# Designing a minibinder against HmoA

The target is the heme-degrading monooxygenase HmoA from Bosea sp. OK403.

Target sequence: MIVTVLRSRLKPGVQDEYGPAAQRMSERARTMPGYVSHKGFVADDGERVTIVEFETEEALNQWRVDIEHREAKKRGFENFYSEFKYQICSVIRARAWLAKAPPGKAG

Starting binder sequence: QPPADPFRIFKLLQEAGISVEELKKAVLEETGESGEEAVDRLADRMDRPGAFNGKTPEDRAISALANRLAAIVERLARERQ

Backbone model:
């Protein structure tokens, strides 16, 4: 399992263009062999995090060199991002848990 | 004369329907070098900001690597036709 973490901030005024571009890349990532997941988050201070998971480094590398993805990355660097940090991580250990349906009422 | 786009080799592979794994195998067989490391070095540069213009020592090394791979990529693409 390989996890990529992209942390970024956007330039002012690009949100309307960025959202659809990011969605197209999420949709493309889903078509790649070995795809596991793609999810974006926005922190309270405006920092964005995108987490993308692939089964193997081989699968990730196919995504990294994909031509549509390359063009999107270039556009991001040129037009969208004011800050950017990218990490490729192997999963050393993983645990998953879902709570059983407790009463759904707050207090 | 400005250097060719070093990443054009991946466009050639994609257009010809050739996988990155096929390229890695060919690199190892023909040069004895790790195709995985070669692909990772090019992909790593694609993951970073800054226009590729070949002016830094690192970008010159990337261009040299891509040029060494270009003959292999072009042969694989011709053989696929």
């Amino acid at each position: 399992m390989i996890v990529t973490v992209l942390r970024s901030r956007l330039k002012p005024g690009v949100q309307d263009e960025y959202g659809p571009a990011a969605q197209r890349m999420s949709e493309r990532a889903r078509t790649m062999p070995g795809y596991v997941s793609h999810k974006g988050f926005v922190a309270d201070d405006g920092e964005r995090v995108t987490i993308v998971e692939f089964e193997t480094e081989e699968a990730l590398n196919q995504w990294r060199v994909d031509i549509e993805h390359r063009e999107a990355k270039k556009r991001g660097f040129e037009n969208f991002y004011s800050e950017f940090k990218y990490q490729i991580c192997s999963v050393i250990r993983a645990r998953a848990w879902l709570a059983k349906a407790p009463p759904g009422k707050a207090g | 004369q400005p250097p060719a786009d070093p990443f054009r080799i991946f466009k050639l592979l994609q257009e010809a329907g050739i996988s990155v794994e096929e390229l890695k195998k060919a690199v190892l067989e023909e040069t004895g070098e790790s195709g995985e490391e070669a692909v990772d070095r090019l992909a790593d540069r694609m993951d970073r900001p800054g226009a590729f213009n070949g002016k830094t020592p690192e970008d010159r090394a990337i261009s040299a690597l891509a040029n060494r791979l270009a003959a292999i990529v072009e042969r694989l693409a011709r053989e696929r036709q």

All structures and outcomes here come from a structural model, so they are plausible predictions that no experiment has verified.

## Binder helices 2 and 3

Q: Met46, in the binder's helix 3, rests against target Val65 and Arg70. Could you tell me whether Met46→Pro is likely to hurt the interaction?

A: Yes, it likely does, and the model cannot place this mutant reliably. Proline lacks the backbone NH that a helix uses for hydrogen bonding, so it may distort helix 3 as well as remove methionine's packing. The starting binder remains the best design so far.

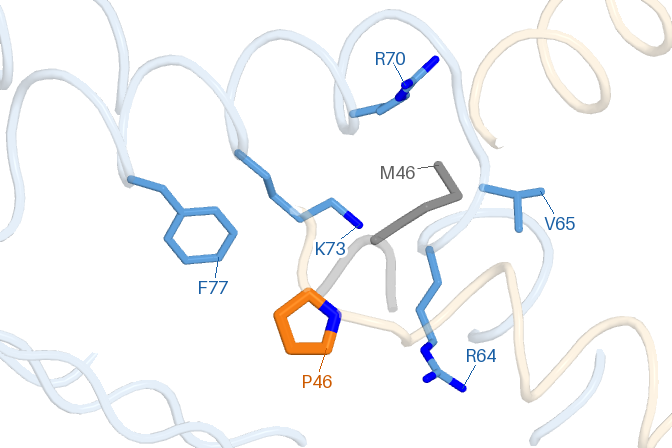
Met46→Pro laid onto the earlier design's pose near target Val65 and Arg70, with the old side chain gray, the new one orange and target residues blue. These views use one predicted model apiece and draw its polar contacts as dashes; a bond that most other predictions lack is treated as absent in the text.

Q: Binder Glu21, in helix 2, lies against target Glu58, which shares its negative charge. Is Glu21→Arg predicted to be a gain-of-affinity substitution?

A: No, predicted affinity is about the same. Arginine keeps the contact and forms a salt bridge with target Glu58, but charge pairs exposed to water often yield little, which may be the case here. Glu21 stays.

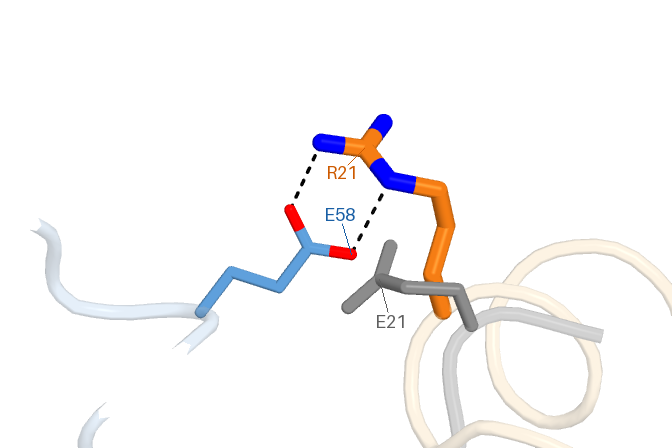
Glu21→Arg beside target Glu58.

Q: Binder Asp47, in helix 3, forms salt bridges with target Arg64 and Lys73 and touches target Tyr86. How is predicted binding affected by Asp47→Trp?

A: Very negatively, and no dependable pose emerges. A bulky, neutral ring cannot replace a small acid between positive side chains, and it may also crowd them. The mutant is dropped.

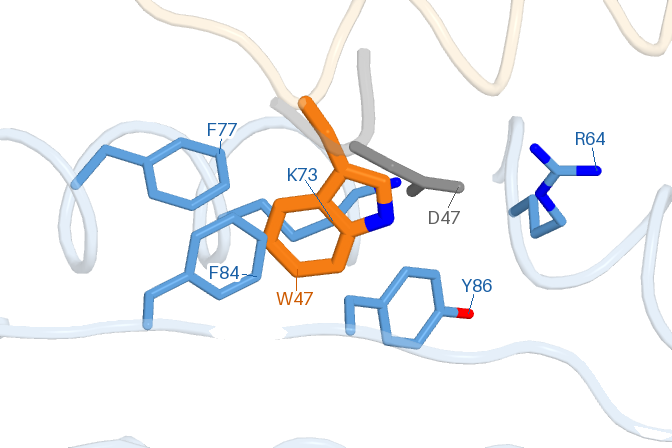
Asp47→Trp laid onto the earlier design's pose, near target Arg64, Lys73 and Tyr86.

Q: Back at binder Met46, against target Val65 and Arg70, is Met46→Ile likely to hurt the interaction?

A: Yes, it probably does, and the binding arrangement becomes uncertain. Isoleucine is hydrophobic too, but it branches right next to the backbone and may not reach where methionine does. Met46 stays.

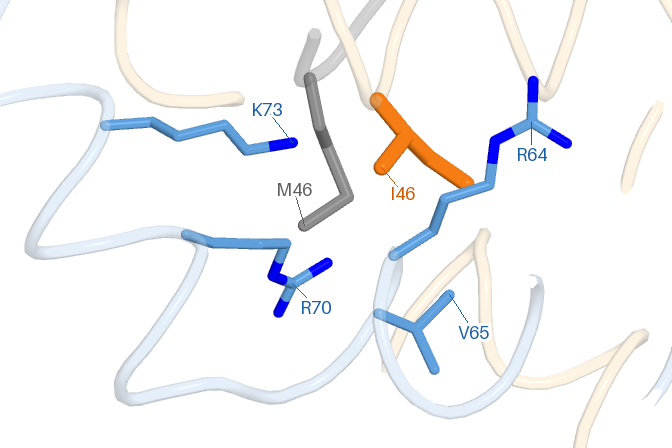
Met46→Ile near target Arg64, Val65, Arg70 and Lys73.

Q: Binder Ala43, in helix 3, touches target Arg64. Would Ala43→Ile be expected to gain affinity?

A: Yes, predicted affinity improves, and this becomes the best design so far. Ile43 reaches target Val65 as well as Arg64, probably filling space that alanine left empty.

The surrounding contacts shift too. Binder Phe7 meets target Glu71 and Lys74, and binder Val20 meets target Asn61. Binder Asp5 and Met46 lose their contacts with target Arg70, and binder Asp40 loses its salt bridge to target Arg64.

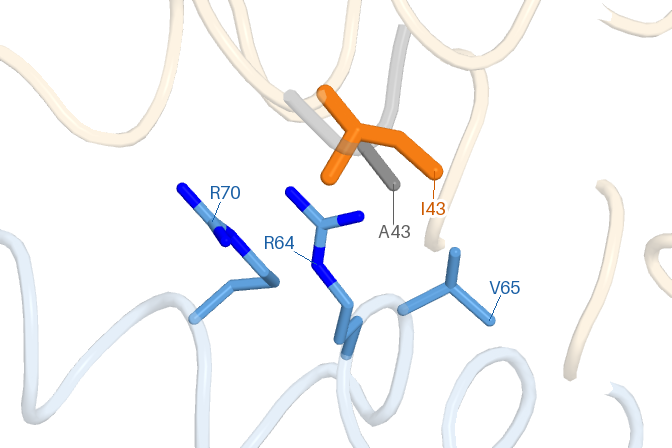
Ala43→Ile with target Arg64, Val65 and Arg70.

## Facing target Glu58, Arg64 and Ile67

Q: Binder Lys11, in helix 1, leans on target Ile67. What does Lys11→Ser do to predicted binding?

A: It helps, and the substitution joins Ile43 in the best design so far. Serine still touches target Ile67 and adds a hydrogen bond to target Arg70. A small, neutral hydroxyl plausibly suits that arginine better than another positive charge does.

Binder Gln14 also gains a hydrogen bond to target Asp66, and binder Ile43 reaches target Asn61, while binder Phe7 gives up its recent contacts.

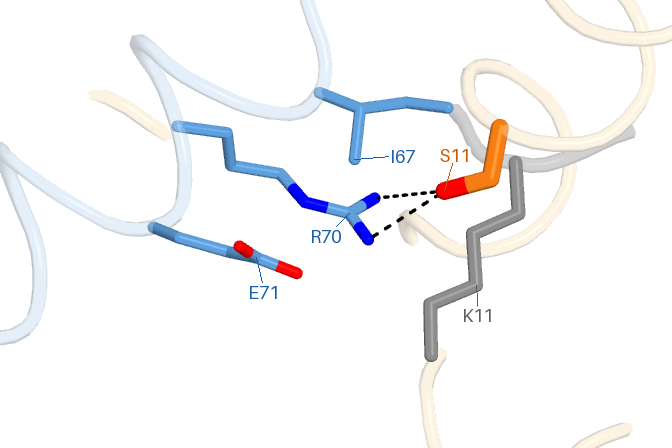
Lys11→Ser near target Ile67, Arg70 and Glu71.

Q: Binder Glu21 still sits against the like-charged target Glu58. Could you say whether Glu21→Leu is likely to hurt the interaction?

A: Yes, it likely hurts, so Glu21 stays. Leucine still touches target Glu58, but the hydrogen bonds from binder Ser11 to target Arg70 and from binder Gln14 to target Asp66 disappear. Target Arg70 engages binder Met46 and Asp47 instead. Since arginine was tolerated here, this position may prefer a polar side chain of either charge.

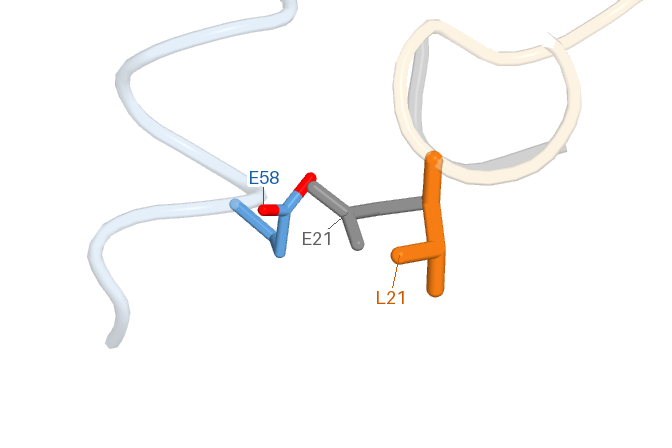
Glu21→Leu beside target Glu58.

Q: Binder Ile43 now nestles against target Asn61, Arg64 and Val65. Is Ile43→Trp a gain-of-affinity substitution in the model?

A: No, it greatly reduces predicted affinity and leaves no trustworthy pose. The space that accepts isoleucine is probably too small for tryptophan's fused rings. Ile43 is retained.

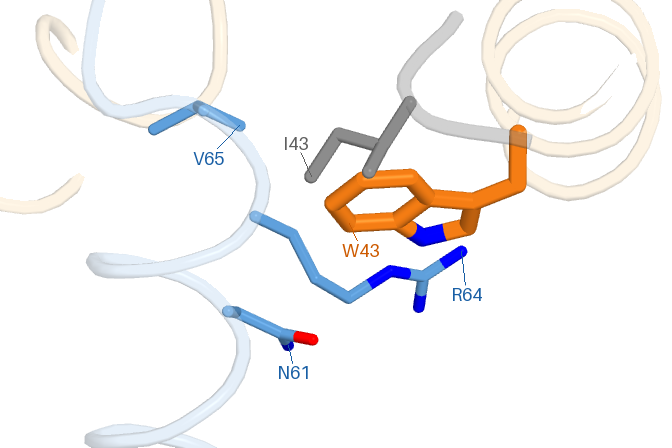
Ile43→Trp against target Asn61, Arg64 and Val65.

Q: Binder Glu21 touches target Glu58, and binder Asp44, in helix 3, forms a salt bridge with target Arg64. How is predicted binding affected by Glu21→Met together with Asp44→Leu?

A: Very negatively, and neither is kept. Met21 still touches target Glu58, while Leu44 only grazes target Arg64. The lost salt bridge is a reasonable suspect, but a hydrophobic residue at position 21 has already fared poorly, so the blame cannot be assigned.

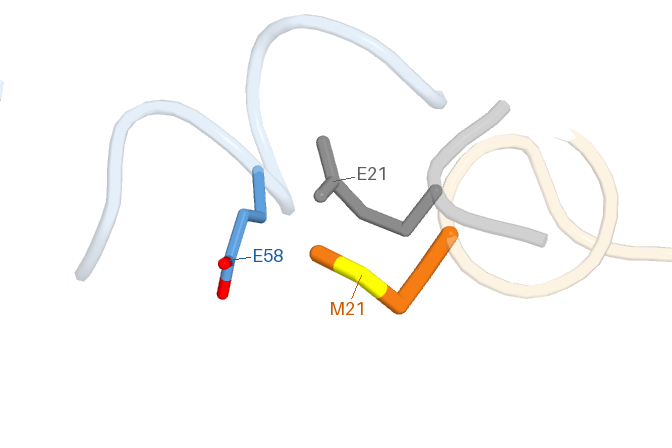
The Glu21→Met substitution beside target Glu58.

## Binder helices 1 and 3

Q: Binder Ile9, in helix 1, has no lasting contact with the target. Is Ile9→Val likely to hurt the interaction?

A: Yes, it is predicted to hurt a great deal, and the mutant is set aside. Valine makes no lasting contact either, yet binder Gln14 loses its hydrogen bond to target Asp66. The contacts hardly explain so large a drop; perhaps Ile9 helps hold helix 1 in place.

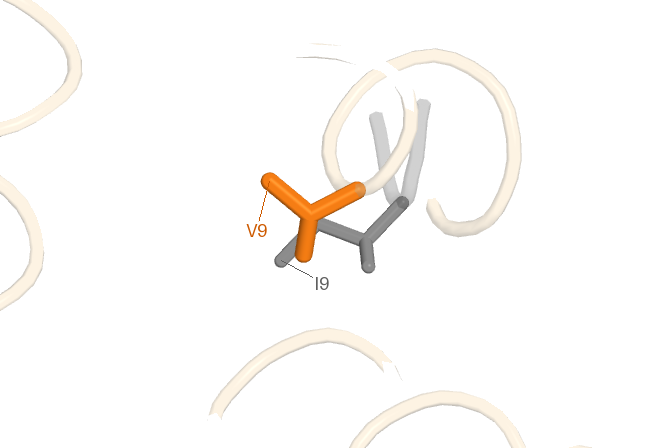
Ile9→Val, with no target residue close enough to be drawn.

Q: Binder Asp40, in helix 3, only brushes target Asn61. Should we expect Asp40→Tyr to gain affinity?

A: No, predicted affinity falls sharply, and the model finds no convincing placement. So light a contact explains little, though a large ring might crowd target Asn61 and Arg64. Asp40 stays.

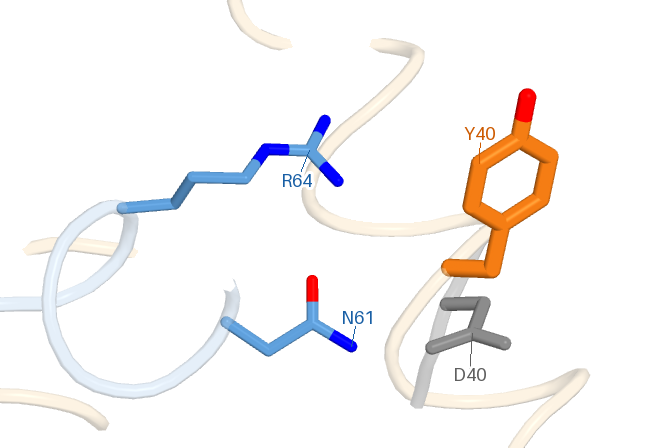
Asp40→Tyr laid onto the earlier design's pose, near target Asn61 and Arg64.

Q: In helix 3, binder Glu33 has no consistent target contact, while Ile43 touches target Asn61, Arg64 and Val65. How does predicted binding respond to Glu33→Lys plus Ile43→Phe?

A: Negatively, so the pair is discarded. Lys33 stays clear of the target, and Phe43 keeps isoleucine's partners. Binder Phe10 picks up target Arg70, but binder Val20 loses its packing against target Gln62 and Val65, and the salt bridge from binder Asp44 to target Arg64 breaks. The ring may wedge its neighbors away, although the lysine could also contribute.

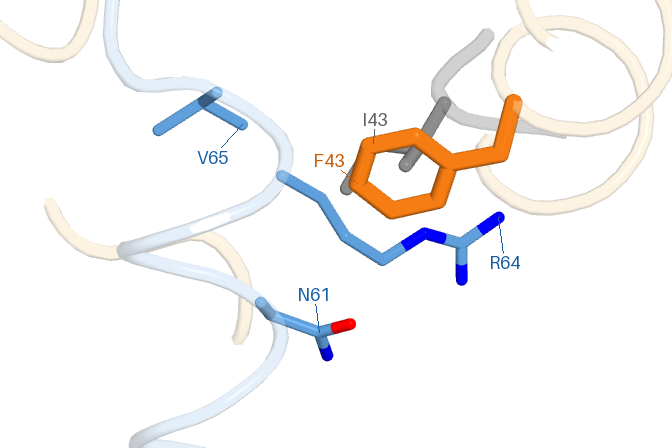
The Ile43→Phe substitution against target Asn61, Arg64 and Val65.

Q: Binder Arg8, in helix 1, makes only glancing contact with target Arg70. Could you tell me whether Arg8→Asp is likely to hurt the interaction?

A: Yes, it likely hurts badly, and the pose becomes unreliable. An acid near an arginine sounds attractive, and the old contact does not account for the result. Aspartate's weak preference for helices might matter. Arg8 stays.

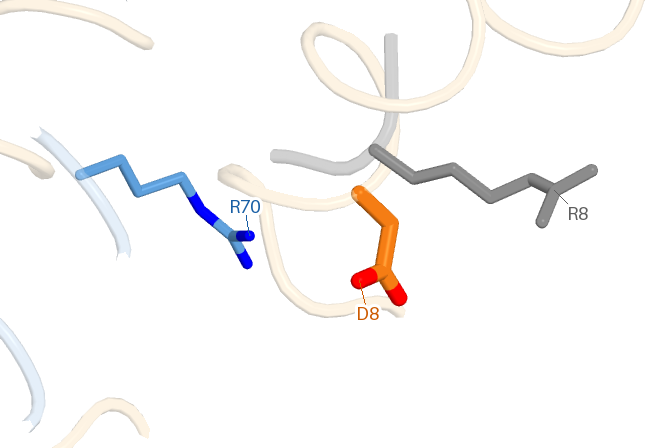
Arg8→Asp near target Arg70.

Q: Returning to binder Ile43, against target Asn61, Arg64 and Val65, is Ile43→Thr predicted to gain affinity?

A: No, predicted affinity drops steeply, and Ile43 remains. Threonine branches like isoleucine but is shorter and polar, and it scarcely reaches target Arg64 and Val65. Taken with alanine and the aromatic residues, this suggests a site that wants a medium-sized hydrophobic side chain.

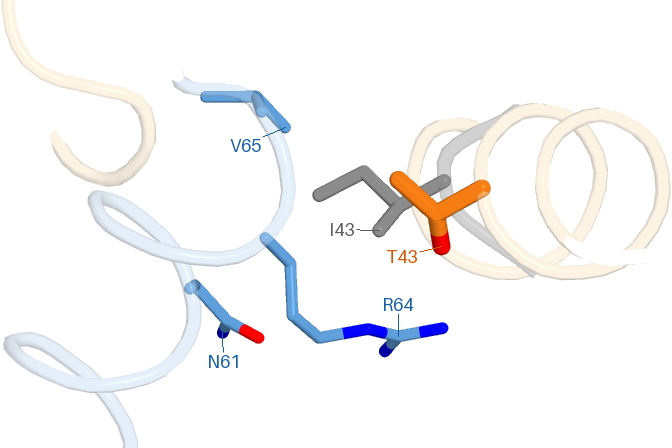
Ile43→Thr near target Asn61, Arg64 and Val65.

## The target surface from Glu58 to Phe77

Q: In helix 2, binder Glu21 lies against target Glu58, and Lys24 just grazes target Asn61. How is predicted binding affected by Glu21→Lys with Lys24→Met?

A: Very negatively, and both are rejected. Lys21 forms a salt bridge with target Glu58, and Met24 grazes target Asn61 as before, so the contacts do not explain the loss. Arginine's tolerance at position 21 casts some suspicion on Met24, but neither substitution was tried alone.

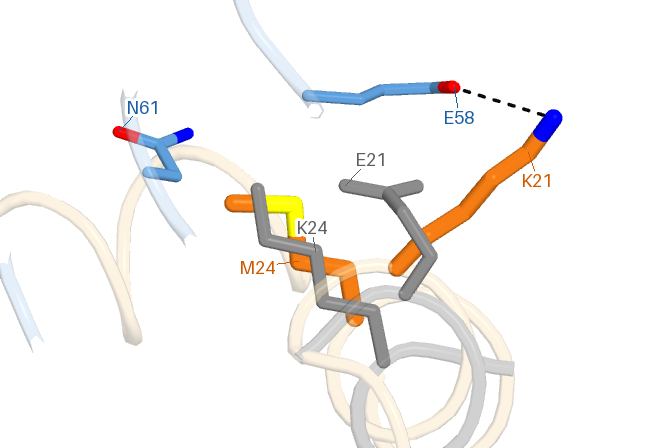
Glu21→Lys and Lys24→Met near target Glu58 and Asn61.

Q: Binder Asp47 pairs with the positive charges of target Arg64 and Lys73. Is Asp47→Ser likely to hurt the interaction?

A: Yes, it likely hurts severely, leaving no well-defined pose. Serine is too small for crowding to be a good explanation. What it shares with tryptophan is the missing negative charge, which is probably what this position needs. Asp47 stays.

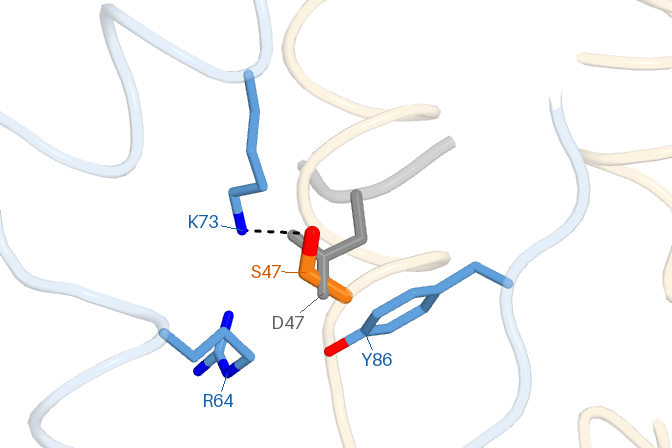
Asp47→Ser near target Arg64, Lys73 and Tyr86.

Q: Binder Val20, in helix 2, fits against target Asn61, Gln62 and Val65, with a backbone hydrogen bond to Gln62. Is Val20→Asn expected to be a gain-of-affinity substitution?

A: No, it greatly reduces predicted affinity, and the model cannot settle on a complex. A polar amide is probably a poor replacement for valine's compact, nonpolar surface beside target Val65. Val20 is retained.

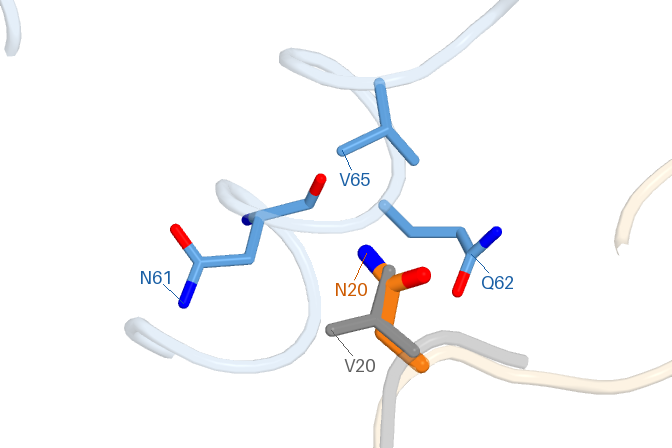
Val20→Asn laid onto the earlier design's pose, near target Asn61, Gln62 and Val65.

Q: Binder Met46 rests on target Val65 and Arg70, while binder Ala61, in helix 4, has no lasting target contact. What do Met46→Leu and Ala61→Glu together do to predicted binding?

A: They improve it, and both enter the best design so far. Leu46 keeps methionine's partners, and binder Glu61 stays clear of the target. Leucine suits helices and branches farther from the backbone than isoleucine, which may explain why it is accommodated where isoleucine and proline fared poorly. Still, either substitution could be responsible for the gain.

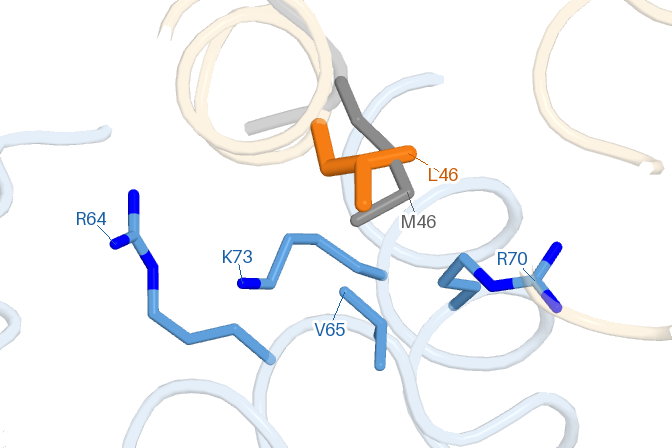
The Met46→Leu substitution near target Arg64, Val65, Arg70 and Lys73.

Q: Binder Arg48, in the loop after helix 3, lightly brushes target Phe77. Could you say whether Arg48→Glu is likely to hurt the interaction?

A: No, it should actually help, and it is carried forward. Glu48 itself still only brushes target Phe77, but binder Phe52 now settles against target Lys74 and Phe77, while binder Val20 loses contact with target Asn61. Reversing the charge may let the loop lie closer to this positively charged stretch of the target.

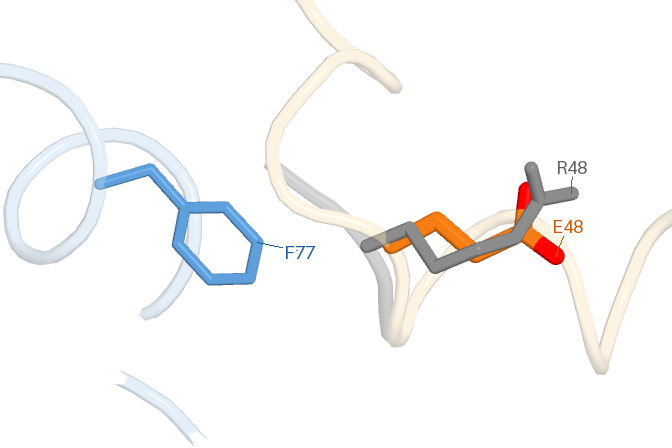
Arg48→Glu beside target Phe77.

## What this target wants

That last mutant is the best design overall. It carries Lys11→Ser, Ala43→Ile, Met46→Leu, Arg48→Glu and Ala61→Glu. It is predicted to bind far better than the starting design, and the model is confident about its interface.

Final binder sequence: QPPADPFRIFSLLQEAGISVEELKKAVLEETGESGEEAVDRLIDRLDEPGAFNGKTPEDREISALANRLAAIVERLARERQ

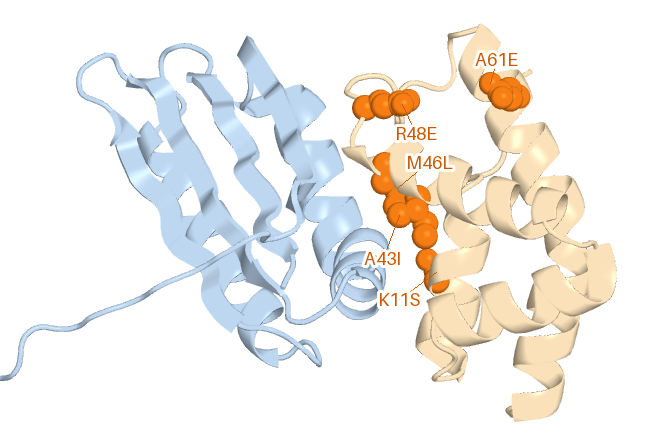
The final complex, with the target pale blue, the binder pale orange and the side chains that differ from the start shown as orange spheres.

The predictions favor hydrophobic packing around target Val65, supplied by binder Phe10, Val20, Ile43 and Leu46. Fit matters: isoleucine does best among the residues tried at position 43, while position 46 accepts methionine or leucine. Farther along, binder Pro49 and Phe52 cover target Phe77.

Around that patch, the predictions favor acids facing the target's positive charges, especially binder Asp47 between target Arg64 and Lys73, with binder Asp44 also meeting Arg64. They prefer glutamate to arginine at binder position 48. Neutral polar side chains suit helix 1, where Ser11 hydrogen-bonds to target Arg70 and Gln14 to target Asp66 and the Ile67 backbone. Binder position 21 takes glutamate or arginine about equally well.

The predictions argue against large rings at binder positions 40, 43 and 47, polar replacements at 20 and 43, proline or isoleucine at 46, leucine at 21, and any loss of charge at 47. They also discourage treating residues such as binder Arg8 and Ile9 as free to change simply because they make little or no contact with the target.